# A helical minibinder against acyl-homoserine-lactone synthase

The binder covers a largely hydrophobic patch on the helices of an acyl-homoserine-lactone synthase from Pseudomonadota, bordered by loops that offer charged side chains and backbone groups for hydrogen bonding. All structures and outcomes described here are computational predictions, with no experimental measurement behind them.

Target sequence: MIFLLKNHSFETHNHFLDSFLELRHDIFIKKLGWRIPTANDRMEQDEFDNDQAIYLMINNSRGQVVAGARLIPTSTPGIIDMFPELIDANSPRSSRTFEITRFAIDHRKDRIRDNLDLRASLLWGIQATALAIGADKLVSVTYLHLESMLTKTGYSFRRLGQIHEIDGVPTVALEHEVSVKILNDCRNQIRSSEVRQNIRLHCIGNQDQHHGSIIHSSAVVEQSLHD

Starting binder sequence: MLEELAEKLEKAKSEEEMSEIFKKFIEENNITNAEDLIAMFIQLLMSLEKKGDPQDPEEDREIRRKYAKLLHENLGLPPPKFFDDDD

Predicted starting complex, target first:
């Protein structure tokens, strides 16, 4: 099940977001060795985890987040602005441009084929979200091997500058197109026909203002990636 | 059905008329949750792409933004602030 969380107040608890912060800790702290001062022993969190963030989260049948990403606005400085060497020209600031951050997939629990469907589903979800929020473009700070993966997904993108090593890892800044064509290309790469035909976003909203049908209307549909 | 909605939205003379058309369609089709509304929105965009031969990319983005604004008005979420700043 793919969840979209927007305008979350961090004064309230969200079980899916907590699970995503734990997945981020497992990947970025434990596996990749990132040094995030605001992380604790269990959760990875930084200053961009605020009410301007948009979260995409894919859960398994046990309610655990096994893939996700965080989209942040570029109208204020983001992660890409921490690495100005990656950009040849102007900072990509626009009210219509969002930054993809914390792209995370739990590869530990699934067959390689099931992980490919999880990846295609998350990339589909990013495009669907970008379309729903009216974004023109997406940007990211991206490891070079992840750029190589993206060439196989139907994402259309260009480099914003040269390759540089960030903490010893070849890294590039990318600008991605947003379109229905790319959305469909991502969906068509989902190998499970059941997942491909039934993929959709659950919208999680501001509970005080709109009574979004976030968790009560979610039939948590396990993606076949986690059987 | 979504092709007819797209035609009505294209013929609308104002943003207020577009909003009325969109709300009426939601009510007539009993779209009562955010998941179904987003799914309908994505299908609406797909219908527009089928009609379009090569368009100016900026015009296409402008149309998508207008429809995304309608979506947000009916999701019960505050619209992104930049929808109001397209002046």
């Amino acid at each position: 099940m793919i969840f979209l969380l927007k305008n979350h107040s961090f004064e309230t608890h969200n079980h899916f977001l907590d699970s995503f912060l734990e997945l981020r800790h497992d990947i970025f702290i434990k596996k990749l060795g990132w040094r995030i001062p605001t992380a604790n022993d269990r959760m990875e969190q930084d200053e961009f985890d605020n009410d301007q963030a948009i979260y995409l989260m894919i859960n398994n049948s046990r309610g655990q987040v096994v893939a996700g990403a965080r989209l942040i606005p570029t109208s204020t400085p983001g992660i890409i602005d921490m690495f100005p060497e990656l950009i040849d020209a102007n900072s990509p600031r626009s009210s219509r441009t969002f930054e993809i951050t914390r792209f995370a997939i739990d590869h530990r629990k699934d067959r390689i084929r099931d992980n490919l469907d999880l990846r295609a589903s998350l990339l589909w979800g990013i495009q669907a979200t970008a379309l729903a929020i009216g974004a023109d473009k997406l940007v990211s700070v991206t490891y070079l091997h992840l750029e190589s993966m993206l060439t196989k997904t139907g994402y259309s993108f260009r480099r914003l500058g040269q390759i540089h090593e960030i903490d010893g890892v070849p890294t590039v800044a990318l600008e991605h197109e947003v379109s229905v064509k790319i959305l469909n290309d991502c969906r068509n790469q989902i190998r499970s026909s059941e997942v491909r035909q039934n993929i959709r976003l659950h919208c999680i909203g501001n509970q005080d203002q709109h009574h979004g049908s976030i968790i009560h209307s979610s039939a948590v549909v396990e993606q076949s990636l986690h059987d | 059905m979504l092709e007819e909605l797209a035609e009505k939205l294209e013929k609308a003379k104002s943003e207020e008329e577009m909003s009325e058309i969109f709300k009426k369609f939601i009510e007539e089709n009993n779209i009562t949750n955010a998941e179904d509304l987003i799914a309908m929105f994505i299908q609406l965009l797909m219908s527009l792409e089928k009609k379009g031969d090569p368009q100016d990319p900026e015009e296409d983005r402008e149309i998508r933004r207008k429809y995304a604004k309608l979506l947000h008005e009916n999701l019960g979420l505050p619209p992104p602030k930049f929808f109001d700043d397209d002046d």

The 87-residue binder engages mainly through its third and fourth helices. At the outset, its Phe41, Ile42 and Leu45 cover the target's Ala128, Leu131, Ala132 and Val180, while its Asp36 and Arg65 form salt bridges with the target's Arg200 and Asp136, respectively. Each trial mutates the current lead, the best design so far, and is compared with it. Mutated residues always belong to the binder.

## Trial 1: Met46Phe, Glu49Gln and Leu71Tyr

Met46 and Glu49, in helix 3, rest on the target's Val180, and Leu71, in helix 4, rests on its Ala132. With Met46Phe, Glu49Gln and Leu71Tyr together, the design ranks far lower, and the starting design remains the current lead. No reliable binding mode emerges. The aromatic rings may crowd the interface, but no single mutation can be blamed.

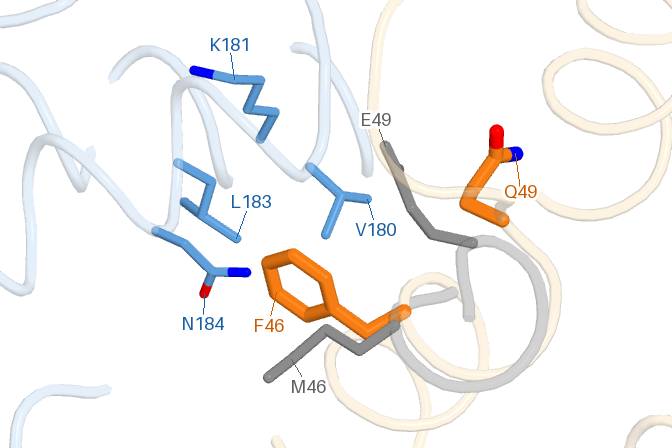
Met46Phe and Glu49Gln are overlaid on the earlier pose near the target's Val180, Lys181, Leu183 and Asn184, with old side chains gray, new ones orange and target residues blue. Only one of the repeated predictions is pictured each time, with dashes for its possible hydrogen bonds; the text goes by what most predictions agree on, which may be fewer bonds.

## Trial 2: Ala39Asn, Glu49Ala and Phe83Glu

Ala39, in helix 3, grazes the target's Arg200, Glu49 lies against its Val180, and the loop residue Phe83 covers its Ile133 and Gly134. Combining Ala39Asn, Glu49Ala and Phe83Glu increases predicted affinity, and all three are carried forward.

Asn39 lies along the target's Arg200 and hydrogen-bonds to the backbone of its Leu201, whereas Ala49 and Glu83 make only glancing contact. The binder also repositions, bringing its Ile42 and Met46 onto the target's Trp124. The hydrogen bond and new packing plausibly help, though the mutations' contributions cannot be separated here.

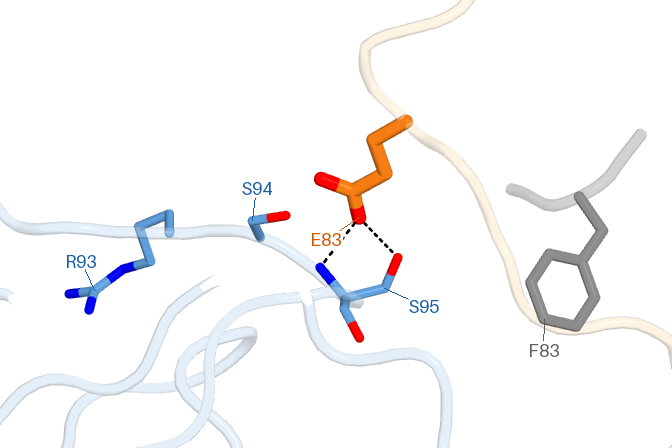
Phe83Glu is shown near the target's Arg93, Ser94 and Ser95, with the old binder superimposed on the new pose.

## Trial 3: Ile26Phe

Ile26, in helix 2, has no lasting contact with the target. The Ile26Phe variant ranks far lower and is discarded. Phenylalanine makes no lasting contact either, so the interface offers no explanation; the ring may disturb the binder's own packing.

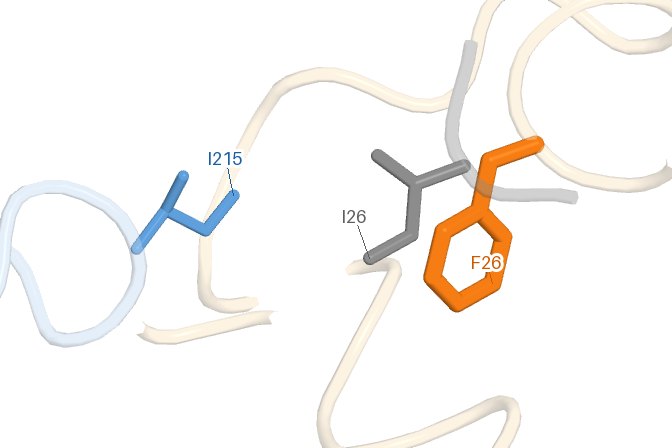
Ile26Phe is drawn with the target's Ile215.

## Trial 4: Glu35Asp, Leu45Phe and Asn74Asp

Glu35, in helix 3, forms a salt bridge with the target's Arg200, lies against its His202 and Cys203, and hydrogen-bonds to the Cys203 backbone. Leu45 sits on the target's Leu131 and Val180, while Asn74, in helix 4, brushes its Ile214. Predicted affinity decreases sharply with Glu35Asp, Leu45Phe and Asn74Asp, and the set is dropped. The complex has no dependable pose. Aspartate may be too short at 35, or phenylalanine too bulky at 45, but neither is tested alone.

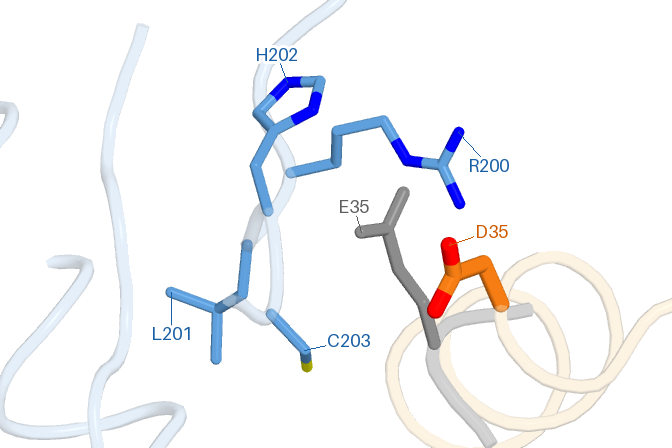
Glu35Asp is overlaid on the earlier pose beside the target's Arg200, Leu201, His202 and Cys203.

## Trial 5: Asp84Gly

Asp84, in the binder's tail, only skims the target's Arg96. Asp84Gly leaves the ranking essentially unchanged and is not kept. Glycine has no persistent contact and the pose shifts, suggesting that the original encounter contributes little.

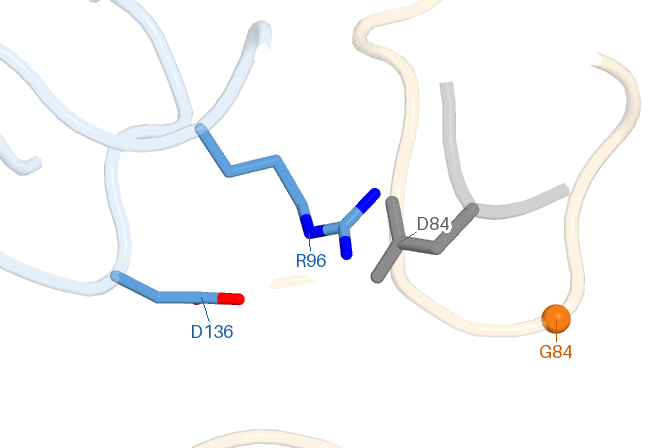
Asp84Gly appears with the target's Arg96 and Asp136.

## Trial 6: Met46Glu

Met46 now lies against the target's Trp124, Leu183, Asn184 and Arg187. After Met46Glu, predicted affinity holds steady, so methionine stays. Glutamate still meets the target's Leu183 and Asn184, and it hydrogen-bonds to Trp124 and forms a salt bridge with Arg187. These polar interactions may roughly repay the loss of hydrophobic packing and the cost of stripping water from a carboxylate.

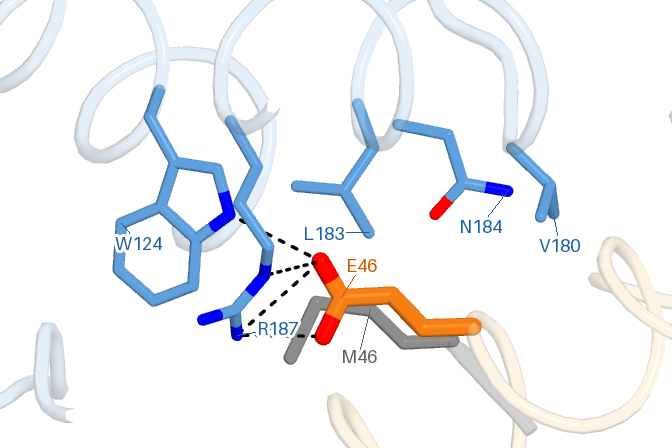
Met46Glu is shown among the target's Trp124, Val180, Leu183, Asn184 and Arg187.

## Trial 7: Arg64Lys

Arg64, in helix 4, rests on the target's Leu131, forms a salt bridge with its Asp136 and hydrogen-bonds to its Val178 backbone. Arg64Lys ranks about level with the current lead, which is retained. In an adjusted pose, lysine loses the salt bridge but preserves the packing and hydrogen bond. That salt bridge therefore seems dispensable when the other contacts survive.

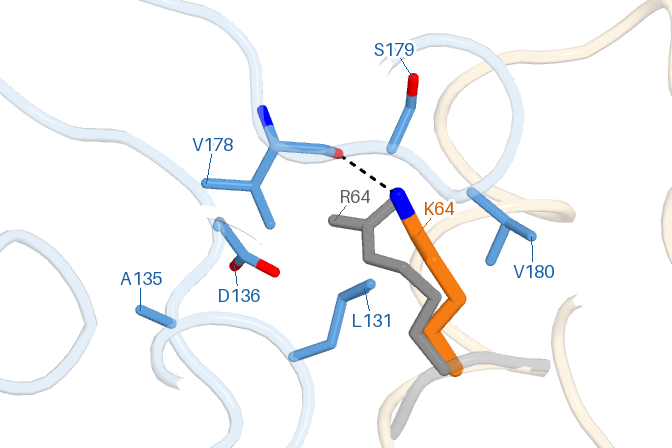
Arg64Lys is shown near the target's Leu131, Asp136 and Val178.

## Trial 8: His72Phe

His72, in helix 4, hydrogen-bonds to the backbone of the target's Ala132 and leans on its Ile133. The His72Phe variant ranks higher and becomes the current lead. The pose shifts, and phenylalanine, unable to make the hydrogen bond, contacts the target's Ile133 and Ile215. A nonpolar ring probably suits these aliphatic neighbors better than histidine does.

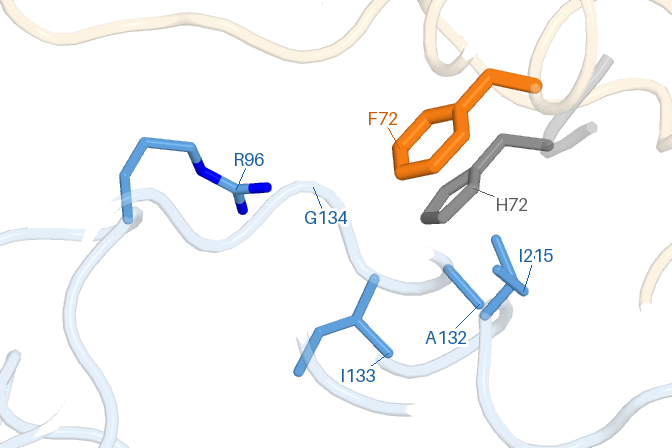
His72Phe is drawn with the target's Ala132, Ile133, Gly134 and Ile215.

## Trial 9: Leu45Asp

Leu45 spans the target's Leu131 and Val180 from helix 3. Leu45Asp brings a large decrease in predicted affinity and is rejected. No credible pose is found, probably because a short, charged side chain replaces leucine on a hydrophobic surface. Together with the phenylalanine variant in trial 4, this suggests a need for nonpolar character and perhaps also for leucine's shape.

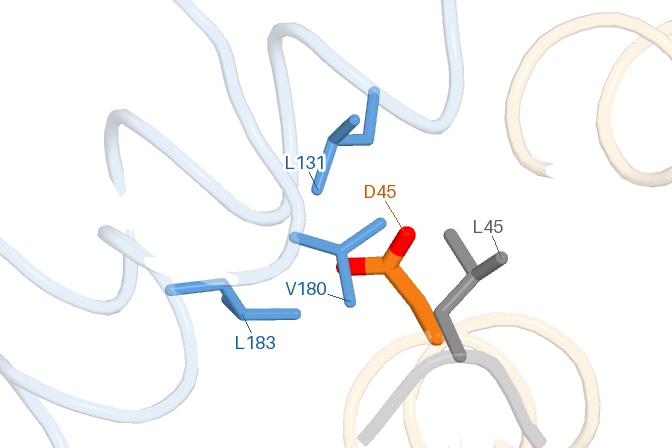
Leu45Asp is overlaid on the earlier pose beside the target's Leu131, Val180 and Leu183.

## Trial 10: Asn39Ala

Asn39 lies against the target's Arg200 and Leu201 and hydrogen-bonds to the Leu201 backbone. Reverting it with Asn39Ala makes the design rank much lower, so asparagine stays. Alanine scarcely reaches either residue. The binder moves, and its Glu35 loses both the salt bridge to the target's Arg200 and the hydrogen bond to its Cys203. This isolates one mutation from trial 2 and suggests that Asn39 holds the start of helix 3 against the target's loop.

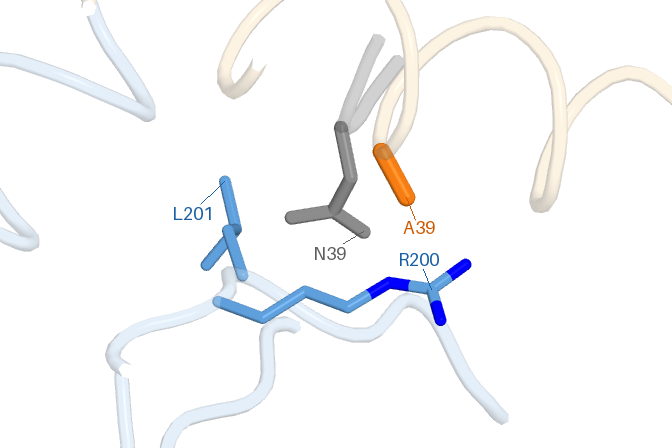
Asn39Ala is shown beside the target's Arg200 and Leu201.

## Trial 11: Lys50Glu

Lys50, in helix 3, places a positive charge near the target's Arg187. With Lys50Glu, predicted affinity increases, and the variant takes over as the current lead. Glutamate forms a salt bridge with that arginine and hydrogen-bonds to the target's Asn184 and Asn188. The pose adjusts, and the binder's Pro54 settles on the target's Val180. Turning repulsion into attraction is the likely source of the gain.

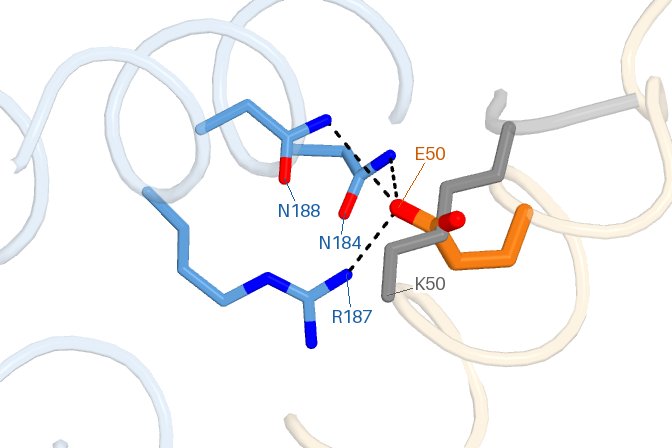
Lys50Glu is shown with the target's Asn184, Arg187 and Asn188.

## Trial 12: Ile63Met, Arg64Ala and Asn74Ala

In helix 4, Ile63 grazes the target's Val180, Arg64 engages its Leu131, Asp136 and Val178, and Asn74 has no regular partner. The combination of Ile63Met, Arg64Ala and Asn74Ala ranks lower and is set aside. Of the new residues, only Ala64 reaches the target, skimming Val180. The binder shifts, and its Glu50 loses the hydrogen bonds to the target's Asn184 and Asn188. Losses on both helices may explain the decline.

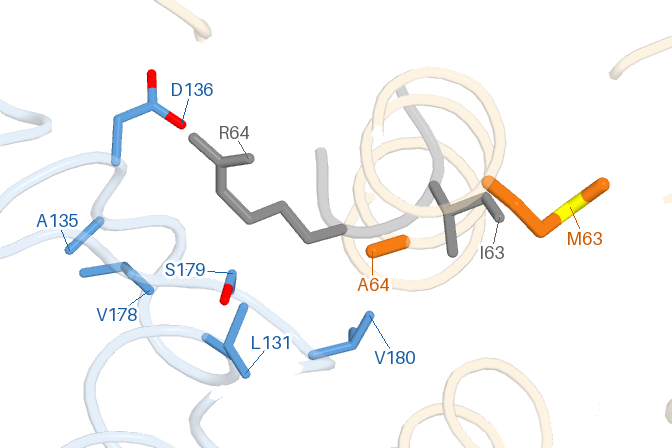
Arg64Ala and Ile63Met are drawn near the target's Leu131, Asp136, Val178 and Val180.

## Trial 13: Ser47Glu, Asp53Leu and Arg64Ala

Ser47, in helix 3, and Asp53, in the following loop, lack stable target contacts, whereas Arg64 engages the target's Leu131, Asp136 and Val178. Ser47Glu, Asp53Leu and Arg64Ala together leave predicted affinity about the same, and none is adopted.

Glu47 and Leu53 also lack stable contacts, and Ala64 only brushes the target. However, the binder's Glu50 keeps its hydrogen bonds, and its Asp60 and Lys81 gain hydrogen bonds to the target's Ser179 and Arg96, respectively. These may offset the missing arginine.

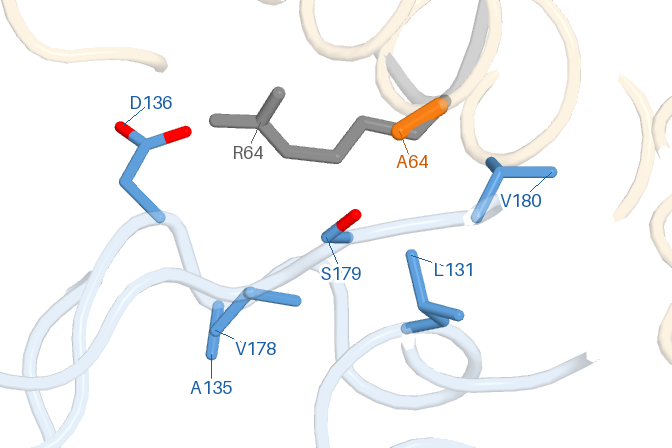
Arg64Ala is shown near the target's Leu131, Asp136, Ser179 and Val180.

## Trial 14: Ile63Met

Ile63 makes only marginal contact with the target's Val180. On its own, Ile63Met decreases predicted affinity and is not retained. Methionine rests more fully on that valine, but the binder's Ala49 and Glu50 lose their contacts with the target's Asn184. The local gain apparently costs more elsewhere.

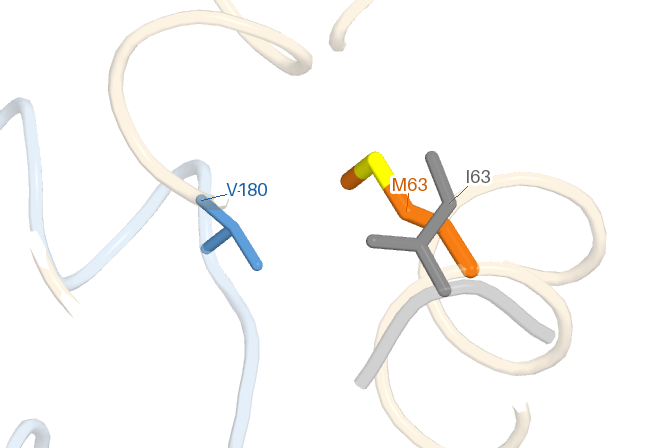
Ile63Met is shown beside the target's Val180.

## Trial 15: Arg64Ala

Arg64 ties helix 4 to the target's Leu131, Asp136 and Val178. With Arg64Ala alone, the design ranks far lower, and arginine is kept. Alanine merely grazes the target's Val180, the pose shifts, and the binder's Glu50 again loses its hydrogen bonds to the target's Asn184 and Asn188.

A long basic side chain probably steadies the pose, consistent with the tolerance for lysine. The dependence varies with context: alanine costs less in trial 12 and essentially nothing in trial 13, for reasons the contacts do not fully explain.

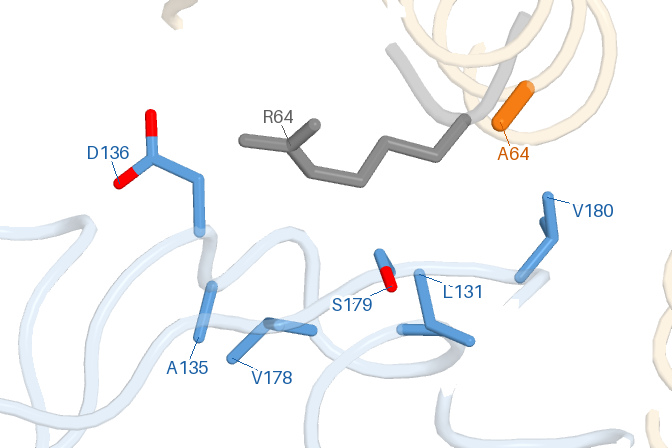
Arg64Ala is drawn with the target's Leu131, Asp136, Val178 and Val180.

## Trial 16: Asp56Thr

Asp56, in the loop before helix 4, has no sustained target contact. Asp56Thr ranks much the same, and the current lead stands. Threonine finds no partner either, which probably explains the indifference.

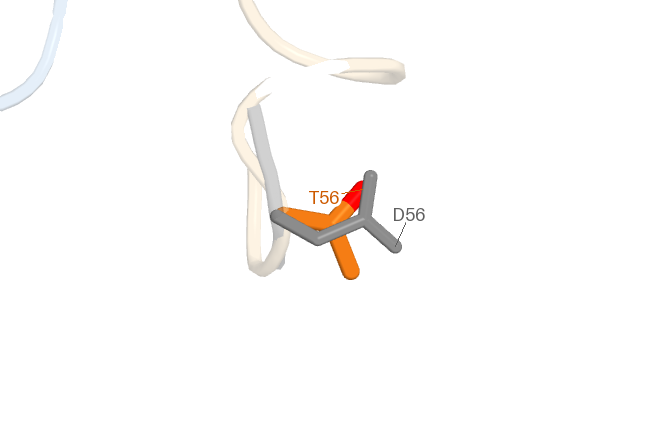
Asp56Thr is shown with the old binder superimposed on the new pose and no target residue near enough to draw.

## The resulting design

The best design is that of trial 11, carrying Ala39Asn, Glu49Ala, Lys50Glu, His72Phe and Phe83Glu. It ranks far higher than the starting design, and its interface is predicted with confidence.

Final binder sequence: MLEELAEKLEKAKSEEEMSEIFKKFIEENNITNAEDLINMFIQLLMSLAEKGDPQDPEEDREIRRKYAKLLFENLGLPPPKFEDDDD

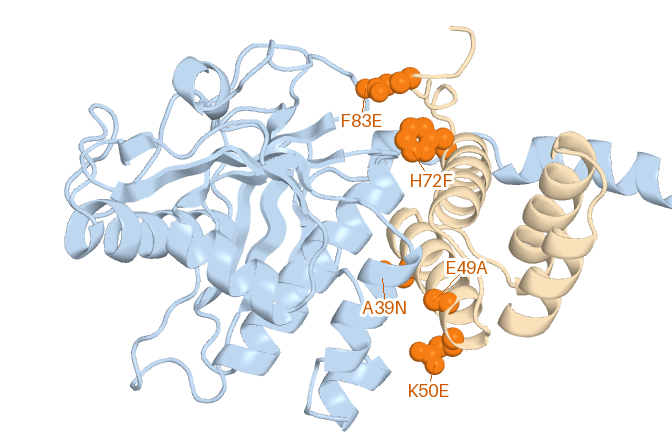
The whole final complex is shown with the target pale blue, the binder pale orange and side chains that differ from the start as orange spheres.

## What this target wants from a binder

The predictions favor a hydrophobic center, with the binder's Phe41, Ile42 and Leu45 covering the target's Trp124, Ala128, Leu131, Ala132 and Val180. Nearby, a nonpolar ring at binder position 72 suits the target's Ile133, while position 46 accepts methionine or glutamate.

Around that center, they favor matched polar groups. The binder's Asn39 bonds to the target's Leu201 backbone, acids at binder positions 35 and 36 face its Arg200, and glutamate at 50 meets its Asn184, Arg187 and Asn188. Binder position 64 is best kept long and basic, reaching the target's Leu131 and Val178.

The predictions argue against aspartate at binder position 45, lysine at 50, methionine at 63, phenylalanine at 26, and alanine at 39 or, by itself, at 64. Added bulk at 45, 46 and 71 is suspect but tested only in combinations, and the substitutions tried at 56 and 84 make little difference.